Recognition of a Dokdonia Thiol-Specific Antioxidant Protein by a Helical Minibinder

A tryptophan, set in a loop immediately before a Cys-Ala-Pro-Cys motif, was the most distinctive residue of the binding site. The target was a Dokdonia protein of the alkyl hydroperoxide reductase/thiol-specific antioxidant/Mal allergen family, and the binder was a 65-residue miniprotein that approached it with two helices. All structures and outcomes described here were predicted by a model, and none came from experiment.

Target sequence: MKLMLLVLLIILTSCQERQKDYKETLIEGSNIKALNYDGLDYYIQNHPSETLVINFWATWCAPCIKELPAFEKLGEEYKNKDVTVLLVSLDFPDQLDALKIFVEKKNLQSEVLYLDDGDANRWIPKVDDSWSGAIPATLITGSKRKKFYERSFTYEEIEQELNTLIN

Starting binder sequence: DIIEKIDKILLKIHVKLNKEIAYLQEEQKKKGPSEETEKEIIKLQDINEIVRAILIIITEYLLNQ

Co-folded model of the target and the binder:
Amino acid sequence: MKLMLLVLLIILTSCQERQKDYKETLIEGSNIKALNYDGLDYYIQNHPSETLVINFWATWCAPCIKELPAFEKLGEEYKNKDVTVLLVSLDFPDQLDALKIFVEKKNLQSEVLYLDDGDANRWIPKVDDSWSGAIPATLITGSKRKKFYERSFTYEEIEQELNTLIN
Amino acid sequence: DIIEKIDKILLKIHVKLNKEIAYLQEEQKKKGPSEETEKEIIKLQDINEIVRAILIIITEYLLNQ
Repeated sequence: MKLMLLVLLIILTSCQERQKDYKETLIEGSNIKALNYDGLDYYIQNHPSETLVINFWATWCAPCIKELPAFEKLGEEYKNKDVTVLLVSLDFPDQLDALKIFVEKKNLQSEVLYLDDGDANRWIPKVDDSWSGAIPATLITGSKRKKFYERSFTYEEIEQELNTLIN
Repeated sequence: DIIEKIDKILLKIHVKLNKEIAYLQEEQKKKGPSEETEKEIIKLQDINEIVRAILIIITEYLLNQ
């Protein structure tokens, strides 16, 4: 009995240590959450939507910006089908004002998150072990299925991929 | 066309520089600080700052097409 309680306590403390590395703040003057990777992972795993479409982008990434309208349309068309689009910015820390201005001026409707984690060799493989770290990149994840893409999309292309995973 | 090709090359270089910097920073955690390693990190960070400045310029150009 005492040994089983010790093992259970060790398991509980291990879970608490991972949550203690969780970082979340709000970027000043915006609704954009700044997260390290452990925080982003927690946010994704505890998100109420059945399916998440997670797009990694930045304001300095022209092909990322070119595809944003496709992801905005996807989020609008699928909002009542338990699908949520998350736009995860990899912008540089000294460009947060540019990020805030861009999100406001483009009137982005999807939730924008800022990933602030300098330990890229640690977290990039945790997103997907095939990922080089290049953007644009997209992760579609649900309760039983996930698929990762290191490419850009038209609306028709990303809609087709989403439908293969939710149907 | 040519500017889009340059943009793609710079995006790849940016990723490679970030990975090398992170690798050297992890080596310092394992082996302790090294003056040679610290100088290399700073050099790579300076180069990567130039690369990101060019990426910003190219992005503005391509979005105004």

In the starting complex, the target's Trp60 was surrounded by Leu11 and His14 of the binder's first helix and by Leu55 and Thr59 of its second. The first helix continued past the target's Gly133 and Ala134 toward Asn121, while the second reached Phe92 on one side and Ala62 and Ile65 on the other. Each variant was made from, and compared with, the best design at that point, called the parent. Substitutions always refer to the binder.

1. For Leu62→Lys, the model expected binding to fall. Leu62, near the end of the second helix, had rested against the target's Ala62, and the variant could not be placed on the target with confidence. An alanine methyl group offers nothing to a charged amine, so the loss of a nonpolar partner was a plausible cause.

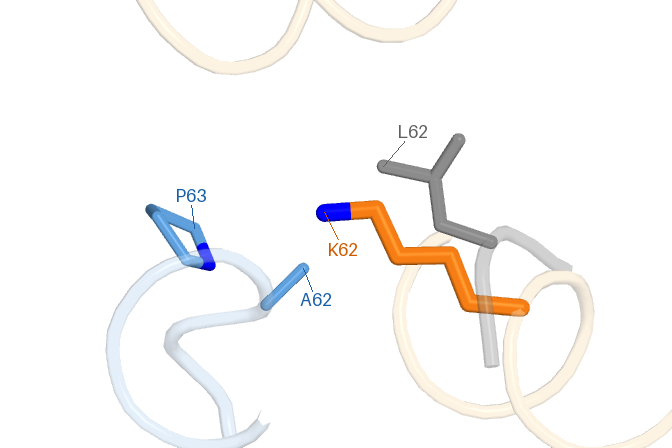
Leu62→Lys overlaid on the parent's pose beside target Ala62 and Pro63, with the old side chain in gray, the new one in orange and target residues in blue. Dashes in these pictures mark polar contacts in a single prediction; the text goes by what most predictions agree on, which may be fewer bonds.

2. With Leu55→Tyr in place, predicted binding was weaker than for the parent. Leu55 had lain against the target's Trp60, but no reliable complex emerged with tyrosine. Although aromatic rings often pair well with tryptophan, this position may have required the particular shape of leucine, which a rigid, hydroxyl-bearing ring could not reproduce.

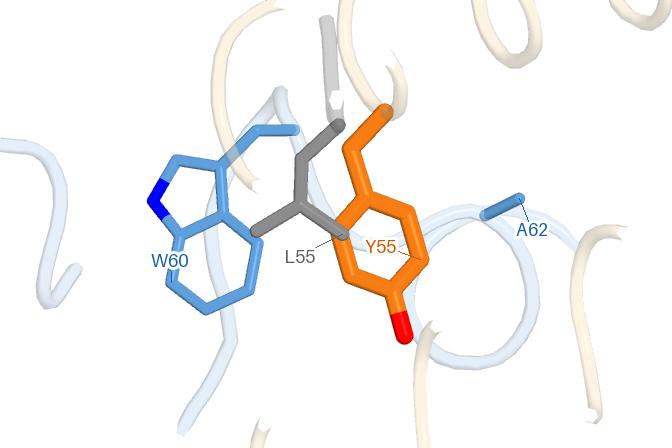
Leu55→Tyr with target Trp60 and Ala62.

3. Computed binding strength for the Leu11→Phe variant seemed lower than the parent's. From the first helix, Leu11 had touched both Trp60 and Pro63 of the target, whereas the variant's binding mode was uncertain. Phenylalanine is also hydrophobic, so the difficulty more probably lay in fitting a broad, flat side chain against those rings.

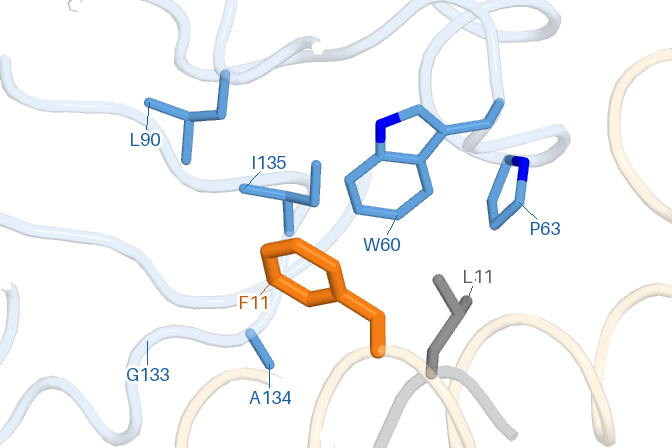
Leu11→Phe among target Trp60, Pro63 and Gly133 to Ile135.

4. When Thr59→Met was evaluated, the result was a looser predicted binder than the parent. The binder's Thr59 had nestled against the target's Trp60 and Ala62 and hydrogen-bonded to their backbone. Methionine gave no dependable pose. It is longer and has no hydroxyl, and so presumably suited neither the space nor the backbone groups bordering it.

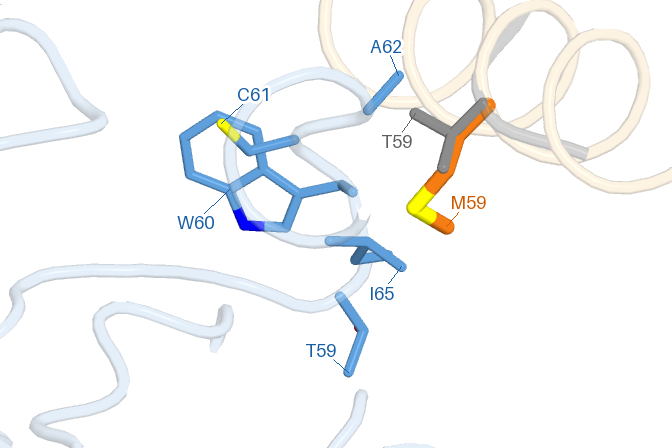
Thr59→Met overlaid on the parent's pose, with target residues Thr59 to Ala62 and Ile65.

5. Assessed together, Lys19→Leu + Leu55→Ala underperformed the parent in the prediction. Lys19 had contacted the target's Asn121 and hydrogen-bonded to the backbone of Ser132, while Leu55 had covered part of Trp60. The model did not settle on a complex for this variant. Alanine would be expected to leave a gap beside the tryptophan, but the effects of the two substitutions could not be separated.

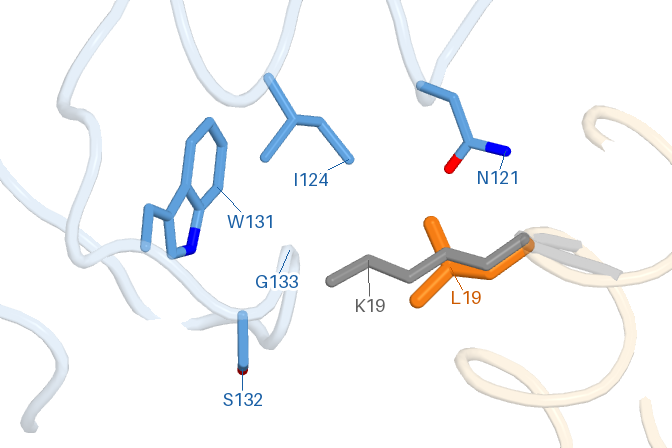
Lys19→Leu overlaid on the parent's pose, near target Asn121, Ile124 and Ser132.

6. For Val15→Ala, the model expected binding to rise substantially. Alanine lay against the target's Gly133 and Ala134, just as valine had. Elsewhere, the binder's Lys19 lost its hydrogen bond to Ser132, and its Glu26 was no longer close to the like charge of the target's Asp119. A glycine-alanine stretch presents mostly backbone, so a lone methyl group may have let the helix seat more comfortably against it; alanine also favors helical structure more than valine does. This variant became the parent.

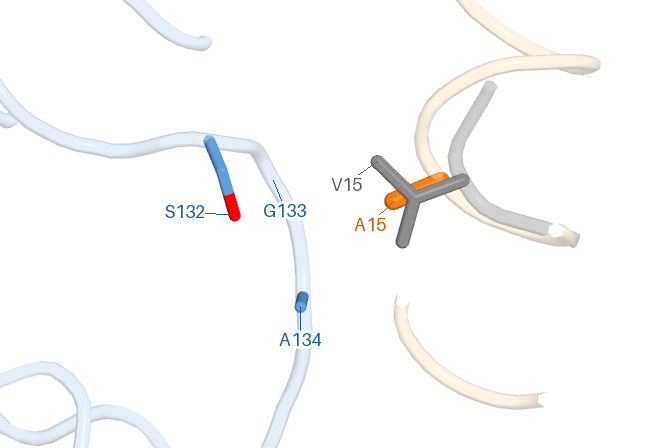
Val15→Ala against target Ser132, Gly133 and Ala134.

7. With Ile56→Gln + Thr59→Trp in place, predicted binding was far weaker than for the parent. Ile56 had only grazed the target's Trp60 and Gln95, whereas the binder's Thr59 had been packed and hydrogen-bonded against the Trp60 to Ala62 segment. No trustworthy pose was obtained. Replacing that threonine with a bulky indole was the likelier cause, given the methionine result, although a contribution from glutamine could not be excluded.

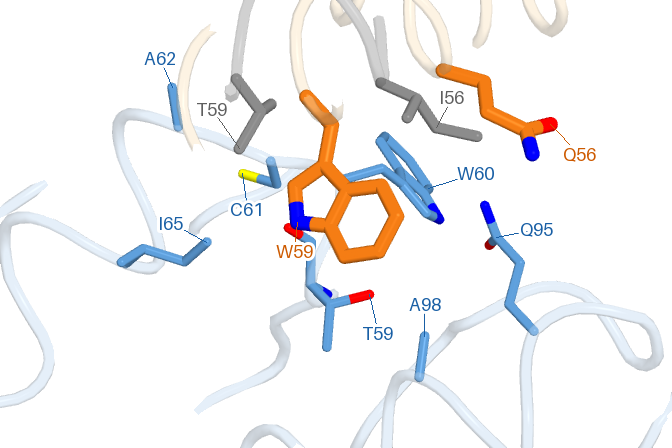
Ile56→Gln + Thr59→Trp with target Trp60, Ala62, Gln95 and their neighbors.

8. Modelled binding strength for the Thr59→Ser variant appeared lower than the parent's. Serine still touched the target's Trp60, but the contact with Ala62 and the backbone hydrogen bonds disappeared. A hydroxyl alone was evidently insufficient. Threonine's methyl group probably both filled space and held the hydroxyl in the proper orientation, a combination that neither smaller nor larger replacements supplied.

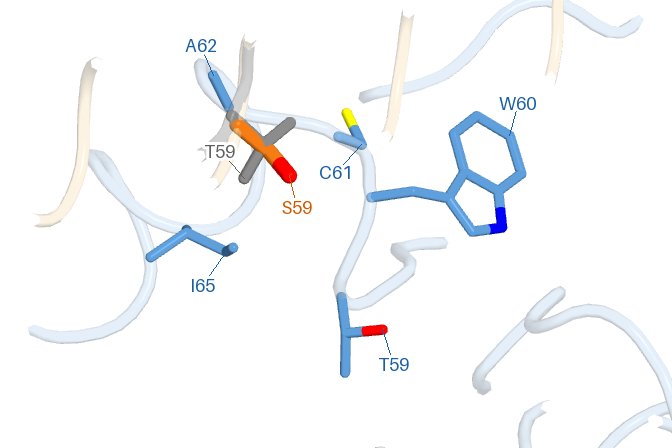
Thr59→Ser beside target Trp60, Cys61 and Ala62.

9. Evaluation of Arg52→Leu gave a tighter predicted binder than the parent. In the starting design, Arg52 of the second helix had formed a salt bridge with the target's Asp94, but in the parent it only lay against Phe92. Leucine kept that contact and also reached Trp60, while the binder's Glu26 moved back near Asp119. The gain may have come from removing a long, charged side chain that had no salt-bridge partner on this aromatic patch. The substitution was carried forward.

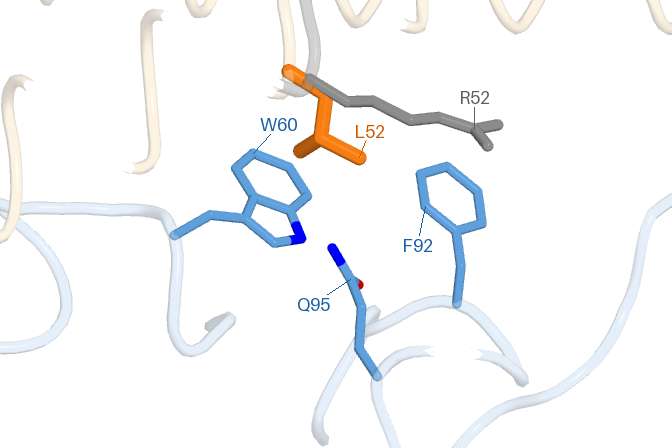
Arg52→Leu with target Trp60, Phe92 and Gln95.

10. The Leu55→Thr variant, once assessed, fell far short of the parent in predicted binding. Leucine's contact with the target's Trp60 gave way to a complex that could not be modelled reliably. Threonine is shorter, more polar and less suited to a helix. Taken with the tyrosine and alanine variants, the result suggested that the indole needed an aliphatic partner of about leucine's reach.

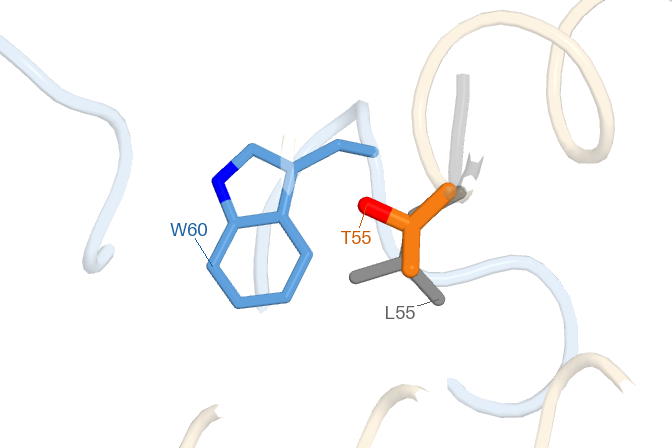
Leu55→Thr beside target Trp60.

11. For Lys19→Ile + Ala22→Ser, the model expected binding to rise. Isoleucine preserved lysine's packing against the target's Asn121 and Ile124, though not its backbone hydrogen bond with Asn121. Ala22 had merely brushed Gly118, Ala120 and Asn121; serine packed against the latter two and hydrogen-bonded to their backbone and to Asp119. The binder's Glu26 also gained a hydrogen bond to Asn121. A small hydroxyl is well suited to such a polar surface, as isoleucine is to the nonpolar Ile124, but neither substitution was tested alone. Both passed into the new parent.

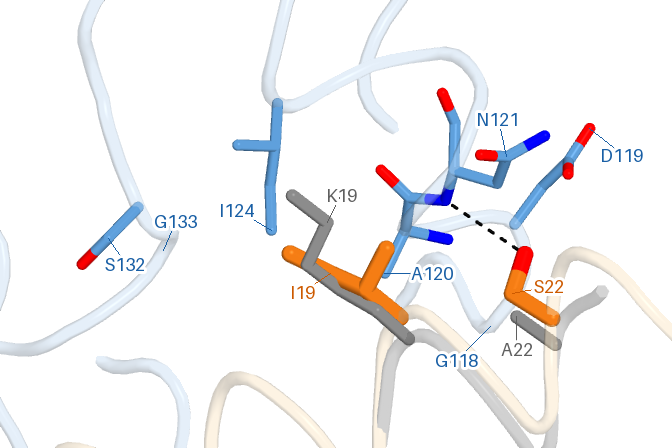
Lys19→Ile + Ala22→Ser against target Gly118 to Asn121 and Ile124.

12. With Leu52→Gln in place, predicted binding was about the same as for the parent. Glutamine stayed on the target's Phe92 but lost touch with Trp60, and the binder's Tyr23 came to rest on Asn121. The tolerance of a polar residue suggested that leucine's earlier advantage owed more to the removal of arginine than to its contact with the tryptophan. Leucine was retained.

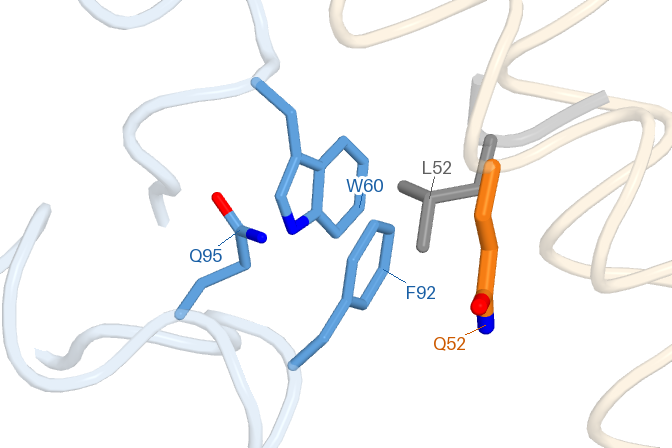
Leu52→Gln with target Trp60, Phe92 and Gln95.

13. Computed binding strength for the Asp7→Phe variant seemed lower than the parent's. Asp7, early in the first helix, had scarcely reached the target's Ala62 and Pro63. Phenylalanine packed against both and against Cys61, and the binder's Tyr23 again met Asn121. These contacts did not explain the decline, which showed that a more extensive interface need not be a more favorable one.

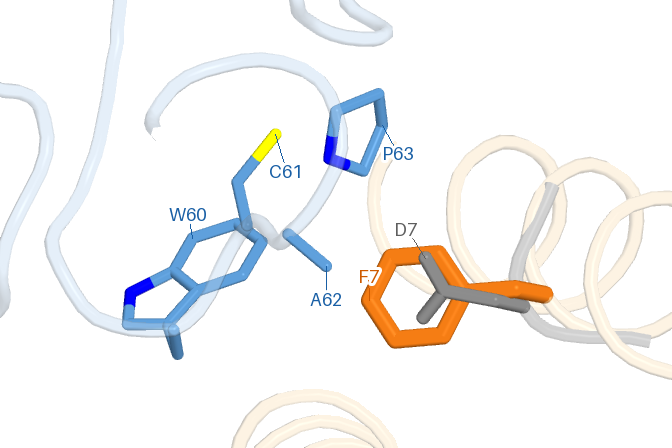
Asp7→Phe beside target Trp60 to Pro63.

14. When Glu26→Ser + Leu52→Gln was evaluated, the variant was predicted to bind as tightly as the parent. Serine made no lasting contact, giving up both glutamate's hydrogen bond to the target's Asn121 and its proximity to Asp119. Gln52 again touched Phe92 but not Trp60; elsewhere, the binder's Tyr23 packed against Asn121, and its Ile56 against Phe92 and Gln95. Since Leu52→Gln alone had been neutral, the lost hydrogen bond and the relieved repulsion may have cancelled, or both may have mattered little. Neither substitution was kept.

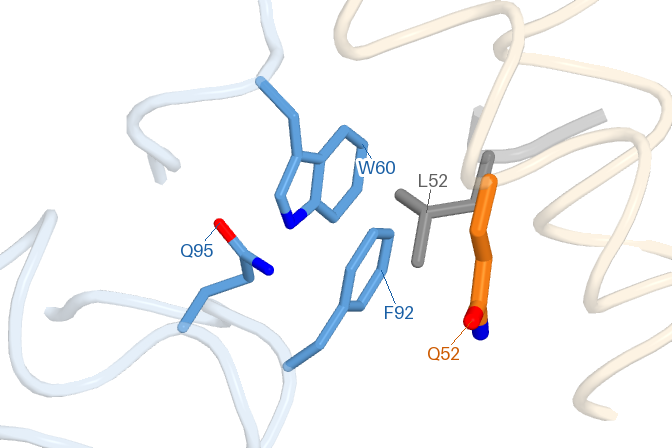
Leu52→Gln, one of this variant's substitutions, with target Trp60, Phe92 and Gln95.

15. On assessment, Asn18→Ile performed like the parent in the model. Asparagine had made only a glancing contact with the target's Ala120, and isoleucine packed against it more fully. So small a nonpolar surface probably offered little to bury, and the parent was unchanged.

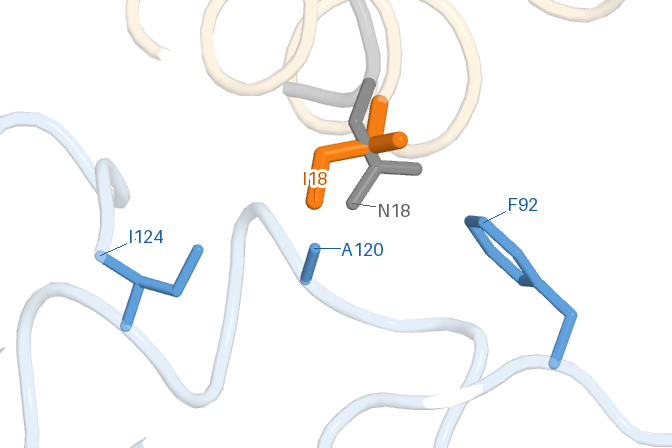
Asn18→Ile near target Phe92, Ala120 and Ile124.

16. For Ile13→Leu, the model expected binding to hold. Neither side chain made a persistent contact from this position in the first helix. An exchange of similar hydrophobic residues away from the interface would be expected to matter little, and it was not adopted.

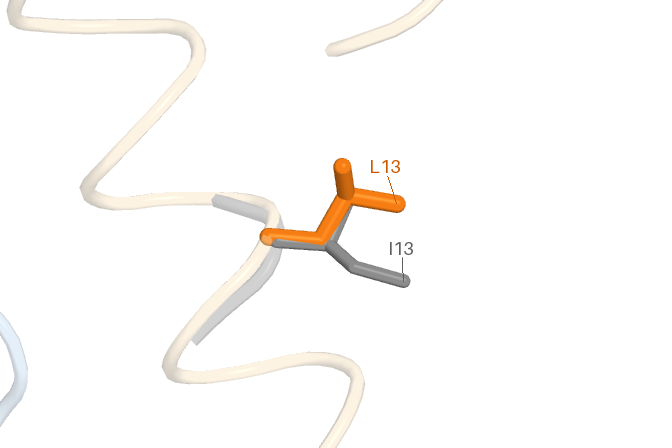
Ile13→Leu, with no target residue near enough to be drawn.

The best design was variant 11, which carried Val15→Ala + Lys19→Ile + Ala22→Ser + Arg52→Leu. It was predicted to bind far better than the starting design, and its interface was modelled with confidence.

Final binder sequence: DIIEKIDKILLKIHAKLNIEISYLQEEQKKKGPSEETEKEIIKLQDINEIVLAILIIITEYLLNQ

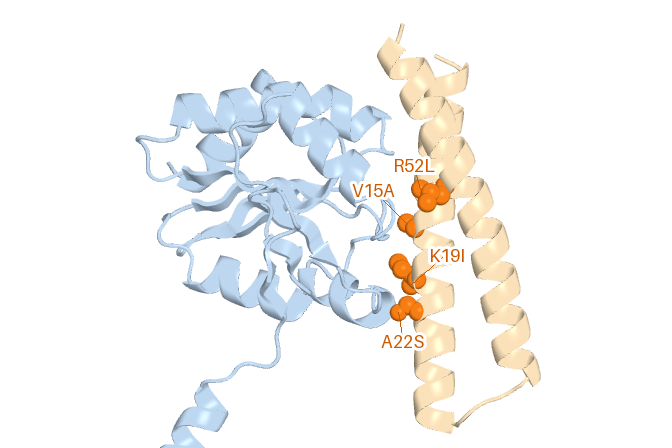
The whole final complex, with the target in pale blue, the binder in pale orange and side chains that differ from the start as orange spheres.

The predictions favored a close, shape-specific fit around the target's Trp60. On the binder, this meant leucine at positions 11 and 55, threonine at 59 to combine packing with backbone hydrogen bonds, and leucine at 62 against the target's Ala62. Position 15, facing Gly133 and Ala134, was much better served by alanine than by valine. Position 52, beside Phe92, favored a neutral, medium-sized side chain, whether leucine or glutamine. Ile19 and Ser22, as a pair, suited the surface from Asp119 to Ile124.

The binder's His14 and Leu63 also packed at the final interface, and its Glu4 and Lys12 formed salt bridges with the target's Lys66 and Glu150, but none of these was varied. Positions 13, 18 and 26 appeared tolerant of the replacements tried. The predictions disfavored aromatic residues at 7, 11 and 55, a short polar residue at 55, a positive charge at 52 or 62, and either enlarging or trimming the threonine at 59.